# Substitutions in a minibinder against a Chloroflexota cupin

The target is a cupin from Chloroflexota.

Target sequence: MEAYNFLQNVFSSEQELPSDSILSRTLMQNDDMRVILFQFAPGQELSEHTASKPAILHFLSGTARVTLGEDAKSANPNTFIYMQPHLPHSILAETQVAMLLIMLEKGK

Starting binder sequence: SEKLEAERFVEDFFIAFAIATGAFERYMRKGEEEKARKALEEFKEETRAFFSEVESSPLAKEAYEEYKRENPQNAKAFEKFMKKYLQ

Co-folded model of the target and the binder:
Amino acid sequence: MEAYNFLQNVFSSEQELPSDSILSRTLMQNDDMRVILFQFAPGQELSEHTASKPAILHFLSGTARVTLGEDAKSANPNTFIYMQPHLPHSILAETQVAMLLIMLEKGK
Amino acid sequence: SEKLEAERFVEDFFIAFAIATGAFERYMRKGEEEKARKALEEFKEETRAFFSEVESSPLAKEAYEEYKRENPQNAKAFEKFMKKYLQ
Repeated sequence: MEAYNFLQNVFSSEQELPSDSILSRTLMQNDDMRVILFQFAPGQELSEHTASKPAILHFLSGTARVTLGEDAKSANPNTFIYMQPHLPHSILAETQVAMLLIMLEKGK
Repeated sequence: SEKLEAERFVEDFFIAFAIATGAFERYMRKGEEEKARKALEEFKEETRAFFSEVESSPLAKEAYEEYKRENPQNAKAFEKFMKKYLQ
């Protein structure tokens, strides 16, 4: 096992997505966490759901409308969101969006 | 570990569910019936494959039951969606 993961570029902003698509790709995972890249075509949505693990959303490009519990917020590049377990959330891409989902496991 | 892999298998399915529901509901709102049908058919296949694994793997079955206890809202939404659209 290596002491680190190093990803020079997690996505290309010049990559064209198929219309009406959401692509996801696990960038790394270990016993402590998973990092998943999501790429949304404009108008695509992850419908409201919860997670039993703490999670982080970090927006890399584009703009989205995000619901967090009962609140609605705009997300832009560099928006960072920490979510406690069980917080209902949804994401609606207004443009093409690249976003990281980081799911945290419980410690030992 | 095999347990963690099973848990992630179930998590991945429910990520797919959130994607599929978002697409299906949006197409229905826009009156795009053919796209909605295609999204639903793709998710039906994913659902069939998911339950095939749950039925054949004790670790996957345990992970699914634990997921439902930990994520009751997701489980309820999925059961409602299955009854309405996947029957």

All structures and binding outcomes here come from prediction, not experiment.

## Round 1: Ile19Phe

Problem: What is the predicted effect of Ile19Phe on binding?

Solution: Neutral. In the binder's first helix, Ile19 rests against target Ile22 and Leu46. Phenylalanine also reaches target Phe38, Phe40 and Glu45, but filling more of this largely hydrophobic patch brings no advantage. The starting design remains the parent, the best design so far.

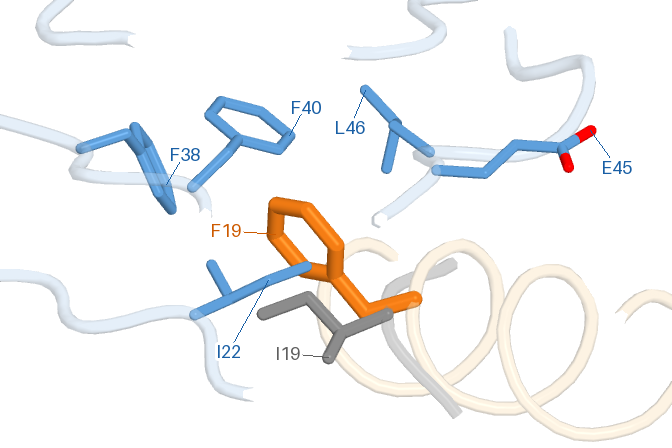
Ile19Phe near target Ile22, Phe38, Phe40 and Leu46, with the old side chain gray, the new one orange and target residues blue. Only one of the repeated predictions is pictured each time, with dashes for its possible hydrogen bonds; some don't hold up in repeat predictions, and the text doesn't count them.

## Round 2: Arg8Met+Asp12Asn+Gly22Tyr+Arg29Ser

Problem: Can this variant out-bind the parent?

Solution: No, it is predicted to fall far short. In the parent, binder Arg8, Asp12 and Arg29 form salt bridges with target Glu105, Arg34 and Glu45, respectively. Removing those charges may be responsible, as may the bulky Tyr22, but the variant has no reliable modelled position on the target.

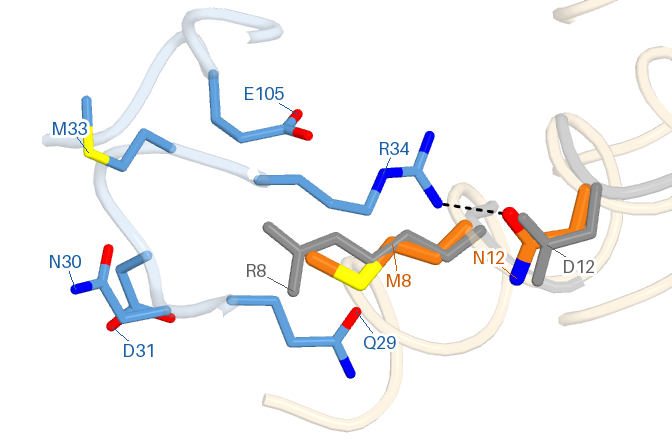
Arg8Met+Asp12Asn near target Asn30, Arg34 and Glu105.

## Round 3: Arg8Asn+Asp12Gln+Ala23Tyr+Asn71Val

Problem: Do these substitutions cost any binding?

Solution: Yes, a large loss is predicted. Binder positions 8 and 12 again lose their charges, and valine cannot replace the side-chain hydrogen bonding of loop residue Asn71, which reaches the backbone of target Ser52. With no dependable complex, no single cause can be identified.

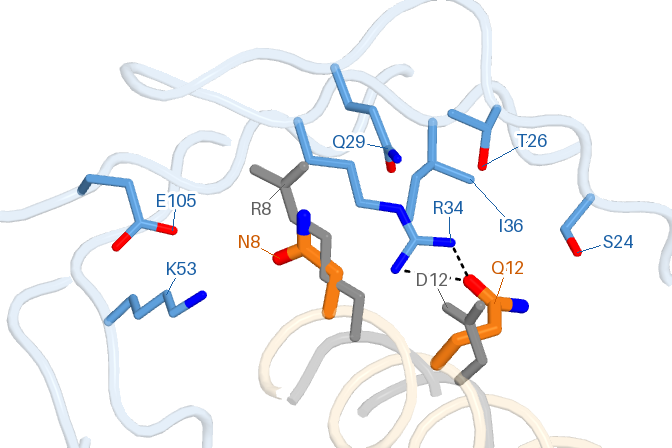
Arg8Asn+Asp12Gln near target Gln29, Arg34 and Glu105.

## Round 4: Arg8Thr+Glu70Gln

Problem: Should this pair go into affinity maturation?

Solution: No, it is predicted to undermine binding. Thr8 hydrogen-bonds to target Gln29 but gives up arginine's contacts with target Asn30, Arg34 and Glu105. In the binder's third helix, Gln70 only grazes target Ser52 and His86, which Glu70 engages. Either change could contribute.

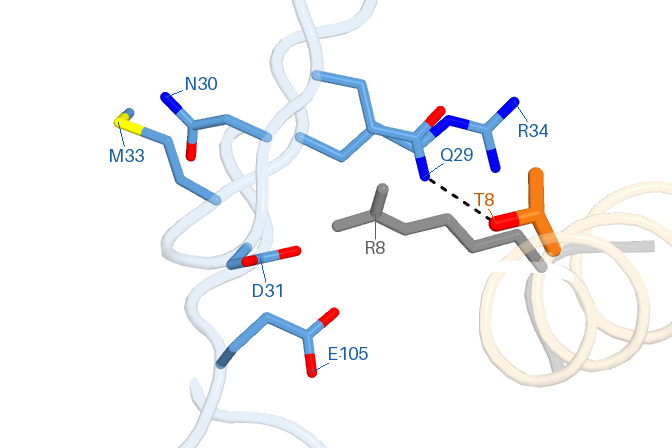
Arg8Thr near target Gln29, Asn30, Arg34 and Glu105.

## Round 5: Arg8Val+Arg26His+Arg29Gln+Glu70Ser

Problem: Imagine a binder differing from the parent only by these substitutions. How would its affinity compare?

Solution: Its predicted affinity is lower. Val8 lies against target Gln29 and Arg34, but the salt bridges to target Glu105 and Glu45 disappear. His26 and Ser70 merely brush target Gly43 and His86, where their predecessors form hydrogen bonds.

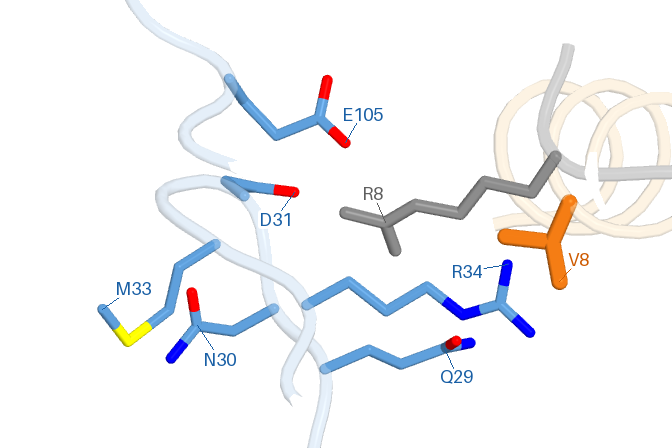
Arg8Val near target Gln29, Arg34 and Glu105.

## Round 6: Arg8Trp+Gly22Ala

Problem: What is this pair's predicted effect on binding?

Solution: Neutral, so the parent stays. Trp8 covers target Gln29, Asn30 and Arg34, and hydrogen-bonds to Glu105. Ala22 settles against target Glu45, while binder Arg26 loses target Gly43. A large hydrogen-bond donor may partly substitute for Arg8, though Ala22 could be masking a cost.

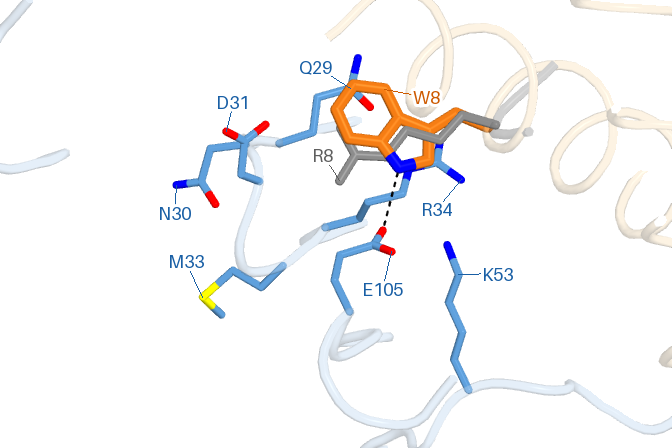
Arg8Trp near target Gln29, Asn30, Arg34 and Glu105.

## Round 7: Glu11Leu+Ala23Asp+Gln73Arg+Asn74Met

Problem: Can this variant bind more tightly than the parent?

Solution: No, it is expected to bind far more weakly. Leucine cannot reproduce Glu11's salt bridges with target Arg34 and Lys53, and methionine is a poor replacement for Asn74, which hydrogen-bonds to target Thr50. These are only possible causes, since the variant's placement is uncertain.

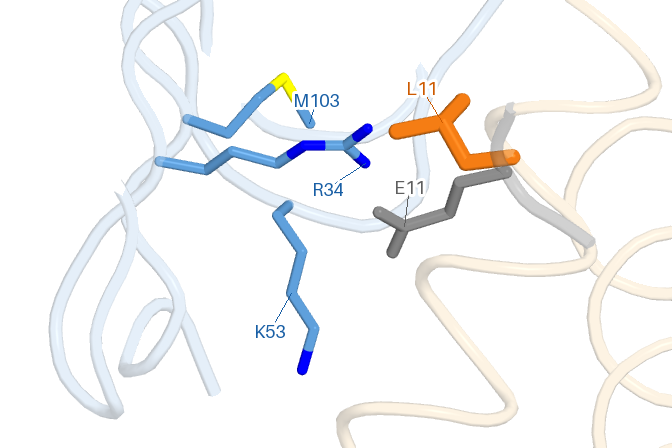
Glu11Leu near target Arg34, Lys53 and Met103.

## Round 8: Ile19Ala

Problem: Does Ile19Ala cost any binding?

Solution: No, predicted binding improves, and this becomes the parent. Alanine only skims target Ile22 and Leu46, while binder Ala18 gains contact with Leu46. Phe19 produces that same Ala18 contact without benefit, so the contacts do not explain the gain. Perhaps a small side chain lets the helix sit more comfortably.

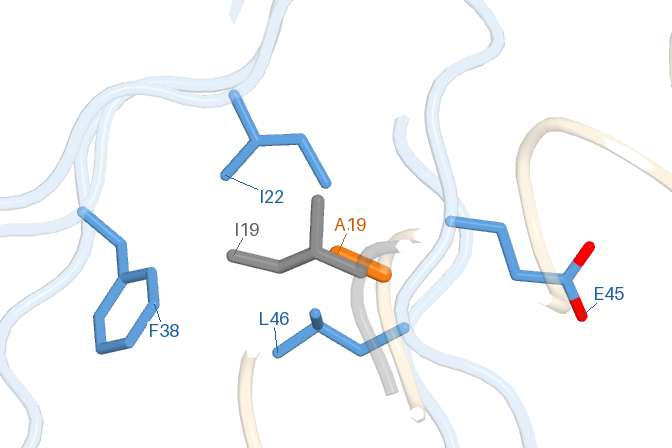
Ile19Ala near target Ile22, Phe38, Glu45 and Leu46.

## Round 9: Ala19Ile+Ala49Lys

Problem: Does this pair belong in affinity maturation?

Solution: No, it seems to weaken computed binding. Ile19 again presses against target Ile22 and Leu46, while position 49, in the binder's second helix, has no lasting target contact with either residue. Undoing the previous substitution is the likely cause, although Lys49 is not tested alone.

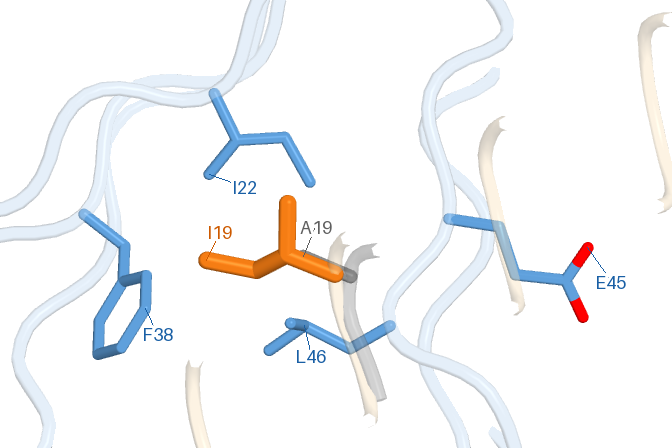
Ala19Ile near target Ile22, Phe38, Glu45 and Leu46.

## Round 10: Arg8Gln

Problem: Suppose Arg8Gln is the only change to the parent. How would affinity compare?

Solution: Predicted affinity is much lower. Glutamine stays against target Arg34 and hydrogen-bonds to Thr26, but loses the hydrogen bonds to target Gln29 and Asn30 and the salt bridge with Glu105. This isolated change suggests that arginine's reach and polar contacts outweigh any repulsion from target Arg34.

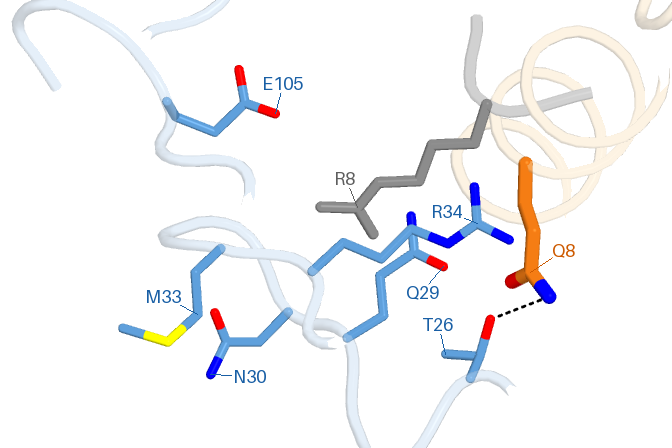
Arg8Gln near target Thr26, Asn30, Arg34 and Glu105.

## Round 11: Leu4His+Ala23Arg

Problem: How does this pair affect predicted binding?

Solution: Negatively, and by a large margin. His4 gains a hydrogen bond to target Asp31, and Arg23 bonds to target Gln44 and the Asp20 backbone. However, binder Arg8 loses its bonds to target Asn30 and Glu105. The new contacts may come at the expense of more valuable ones.

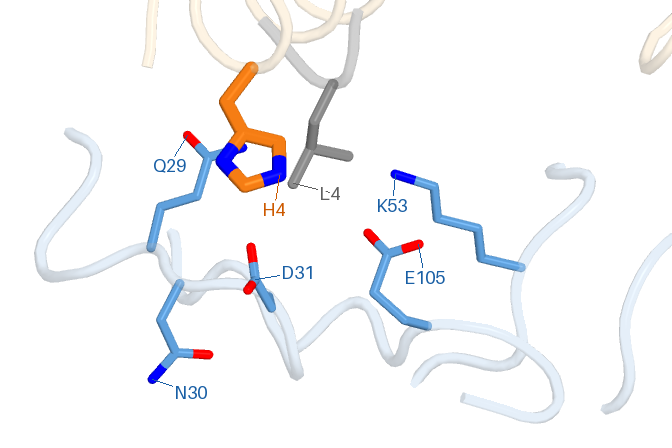
Leu4His near target Asn30, Asp31 and Glu105.

## Round 12: Glu11Asn

Problem: Can the Glu11Asn variant out-bind the parent?

Solution: No, it falls short in the prediction. The shorter, neutral asparagine touches target Met103 but gives up the salt bridges with target Arg34 and Lys53. That positive patch apparently favors an acidic partner.

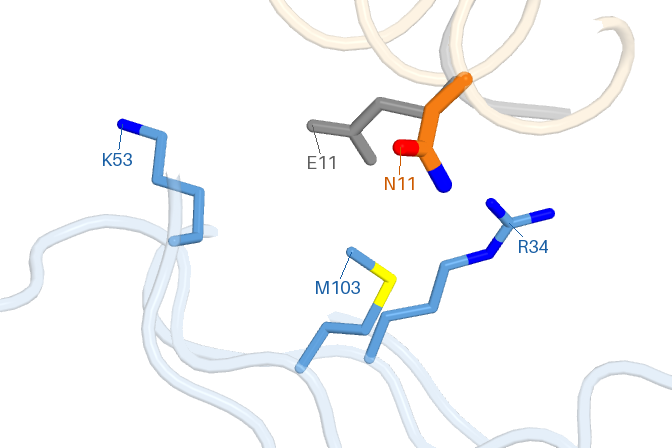
Glu11Asn near target Arg34, Lys53 and Met103.

## Round 13: Arg26His+Gln73Met

Problem: Is there a binding cost to this pair?

Solution: No, it gains predicted binding and becomes the parent. His26 preserves arginine's hydrogen bond to the target Gly43 backbone. In the binder's fourth helix, Met73 nestles against target Glu48, Thr50 and Pro88, where glutamine makes little contact. Binder Glu7 also gains a salt bridge with target Lys53. Methionine's flexible, nonpolar chain plausibly helps, but its contribution is not isolated.

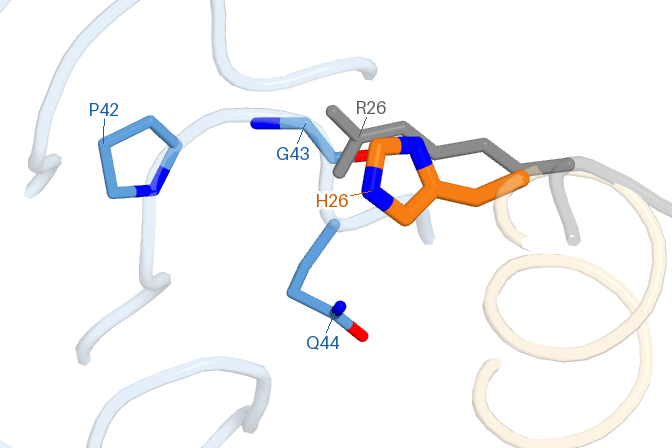
Arg26His near target Pro42, Gly43 and Gln44.

## Round 14: Thr21Ser+Gly22Ala

Problem: Should affinity maturation include this pair?

Solution: It is optional; predicted binding seems unaffected, and the parent stays. Ser21 lacks threonine's hydrogen bond to target Ser47, and Ala22 touches the target only lightly. Binder Ala18 loses some contacts while binder His26 and Met73 gain others, which may balance out.

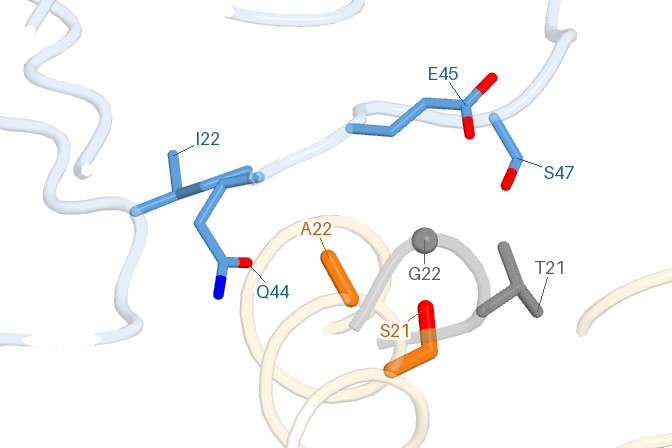
Thr21Ser+Gly22Ala near target Ile22, Gln44, Glu45 and Ser47.

## Round 15: Thr21Ser+Gly22Ala+Ala23Lys+His26Arg

Problem: Picture the parent with just these substitutions. How would its affinity compare?

Solution: Predicted affinity is higher, making this the new parent. Ser21 now keeps the hydrogen bond to target Ser47, and Ala22 rests on target Glu45. Lys23 reaches the target Asp20 backbone, beyond alanine's range, while Arg26 hydrogen-bonds to both target Gly43 and Gln44. Because Thr21Ser+Gly22Ala alone is neutral, the gain probably needs Lys23, Arg26 or both.

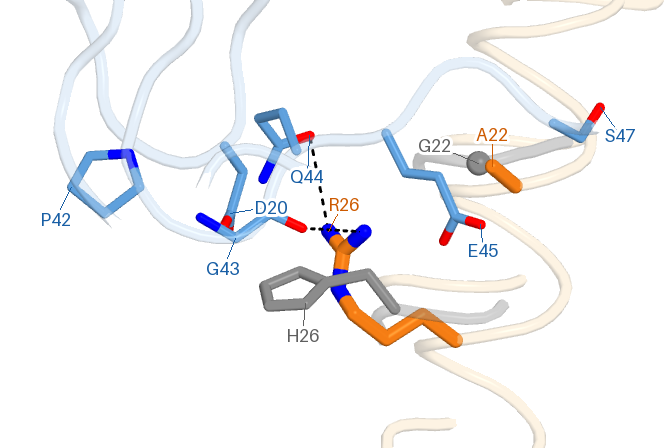
Gly22Ala+His26Arg near target Asp20, Gly43, Gln44 and Glu45.

## Round 16: Tyr27His+Met28Arg

Problem: What verdict describes this pair's predicted effect on binding?

Solution: Neutral, so it is not carried forward. His27 keeps tyrosine's hydrogen bond to target Asp20 but not its packing, and binder Lys35 loses its salt bridge there. Neither Met28 nor Arg28 steadily contacts the target. This edge of the interface appears tolerant.

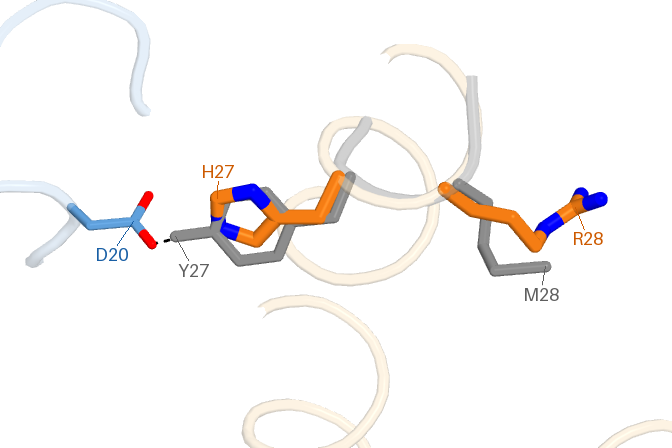
Tyr27His+Met28Arg near target Asp20.

## What this target wants

The best design comes from round 15 and carries Ile19Ala+Thr21Ser+Gly22Ala+Ala23Lys+Gln73Met relative to the start. It is predicted to bind far better, with a confidently modelled interface.

Final binder sequence: SEKLEAERFVEDFFIAFAAASAKFERYMRKGEEEKARKALEEFKEETRAFFSEVESSPLAKEAYEEYKRENPMNAKAFEKFMKKYLQ

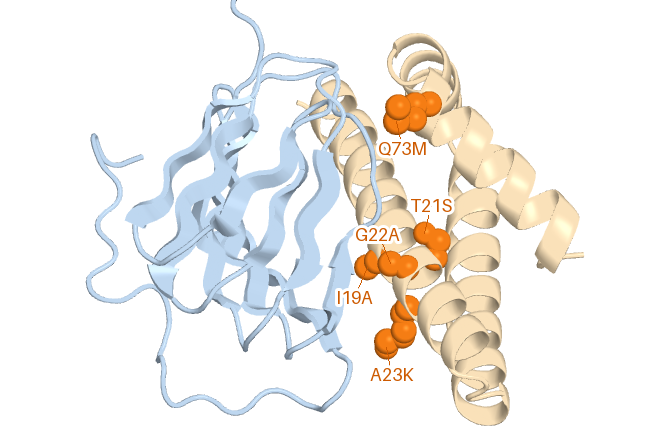
The final complex, with the target pale blue, the binder pale orange and side chains that differ from the start as orange spheres.

The predictions favor a first helix anchored by complementary charges: binder Arg8 reaching target Glu105 and Asn30, and binder Glu11 pairing with target Arg34 and Lys53. Binder Asp12 also pairs with Arg34, though it is never changed alone.

Mid-helix, they favor alanine at binder position 19 over larger hydrophobic residues. The best design lines this stretch with small residues, including Ala18 and Ser21 against target Ser47. Beyond them, the long donors Lys23 and Arg26 reach the backbone of target Asp20 and Gly43. Farther along the binder, Glu70, Asn71 and Asn74 supply hydrogen bonds to target His86, Ser52 and Thr50, with nonpolar Met73 against Pro88.

The predictions disfavor shorter, uncharged side chains at binder positions 8 and 11, and new contacts that displace Arg8. More contact does not by itself mean better predicted binding.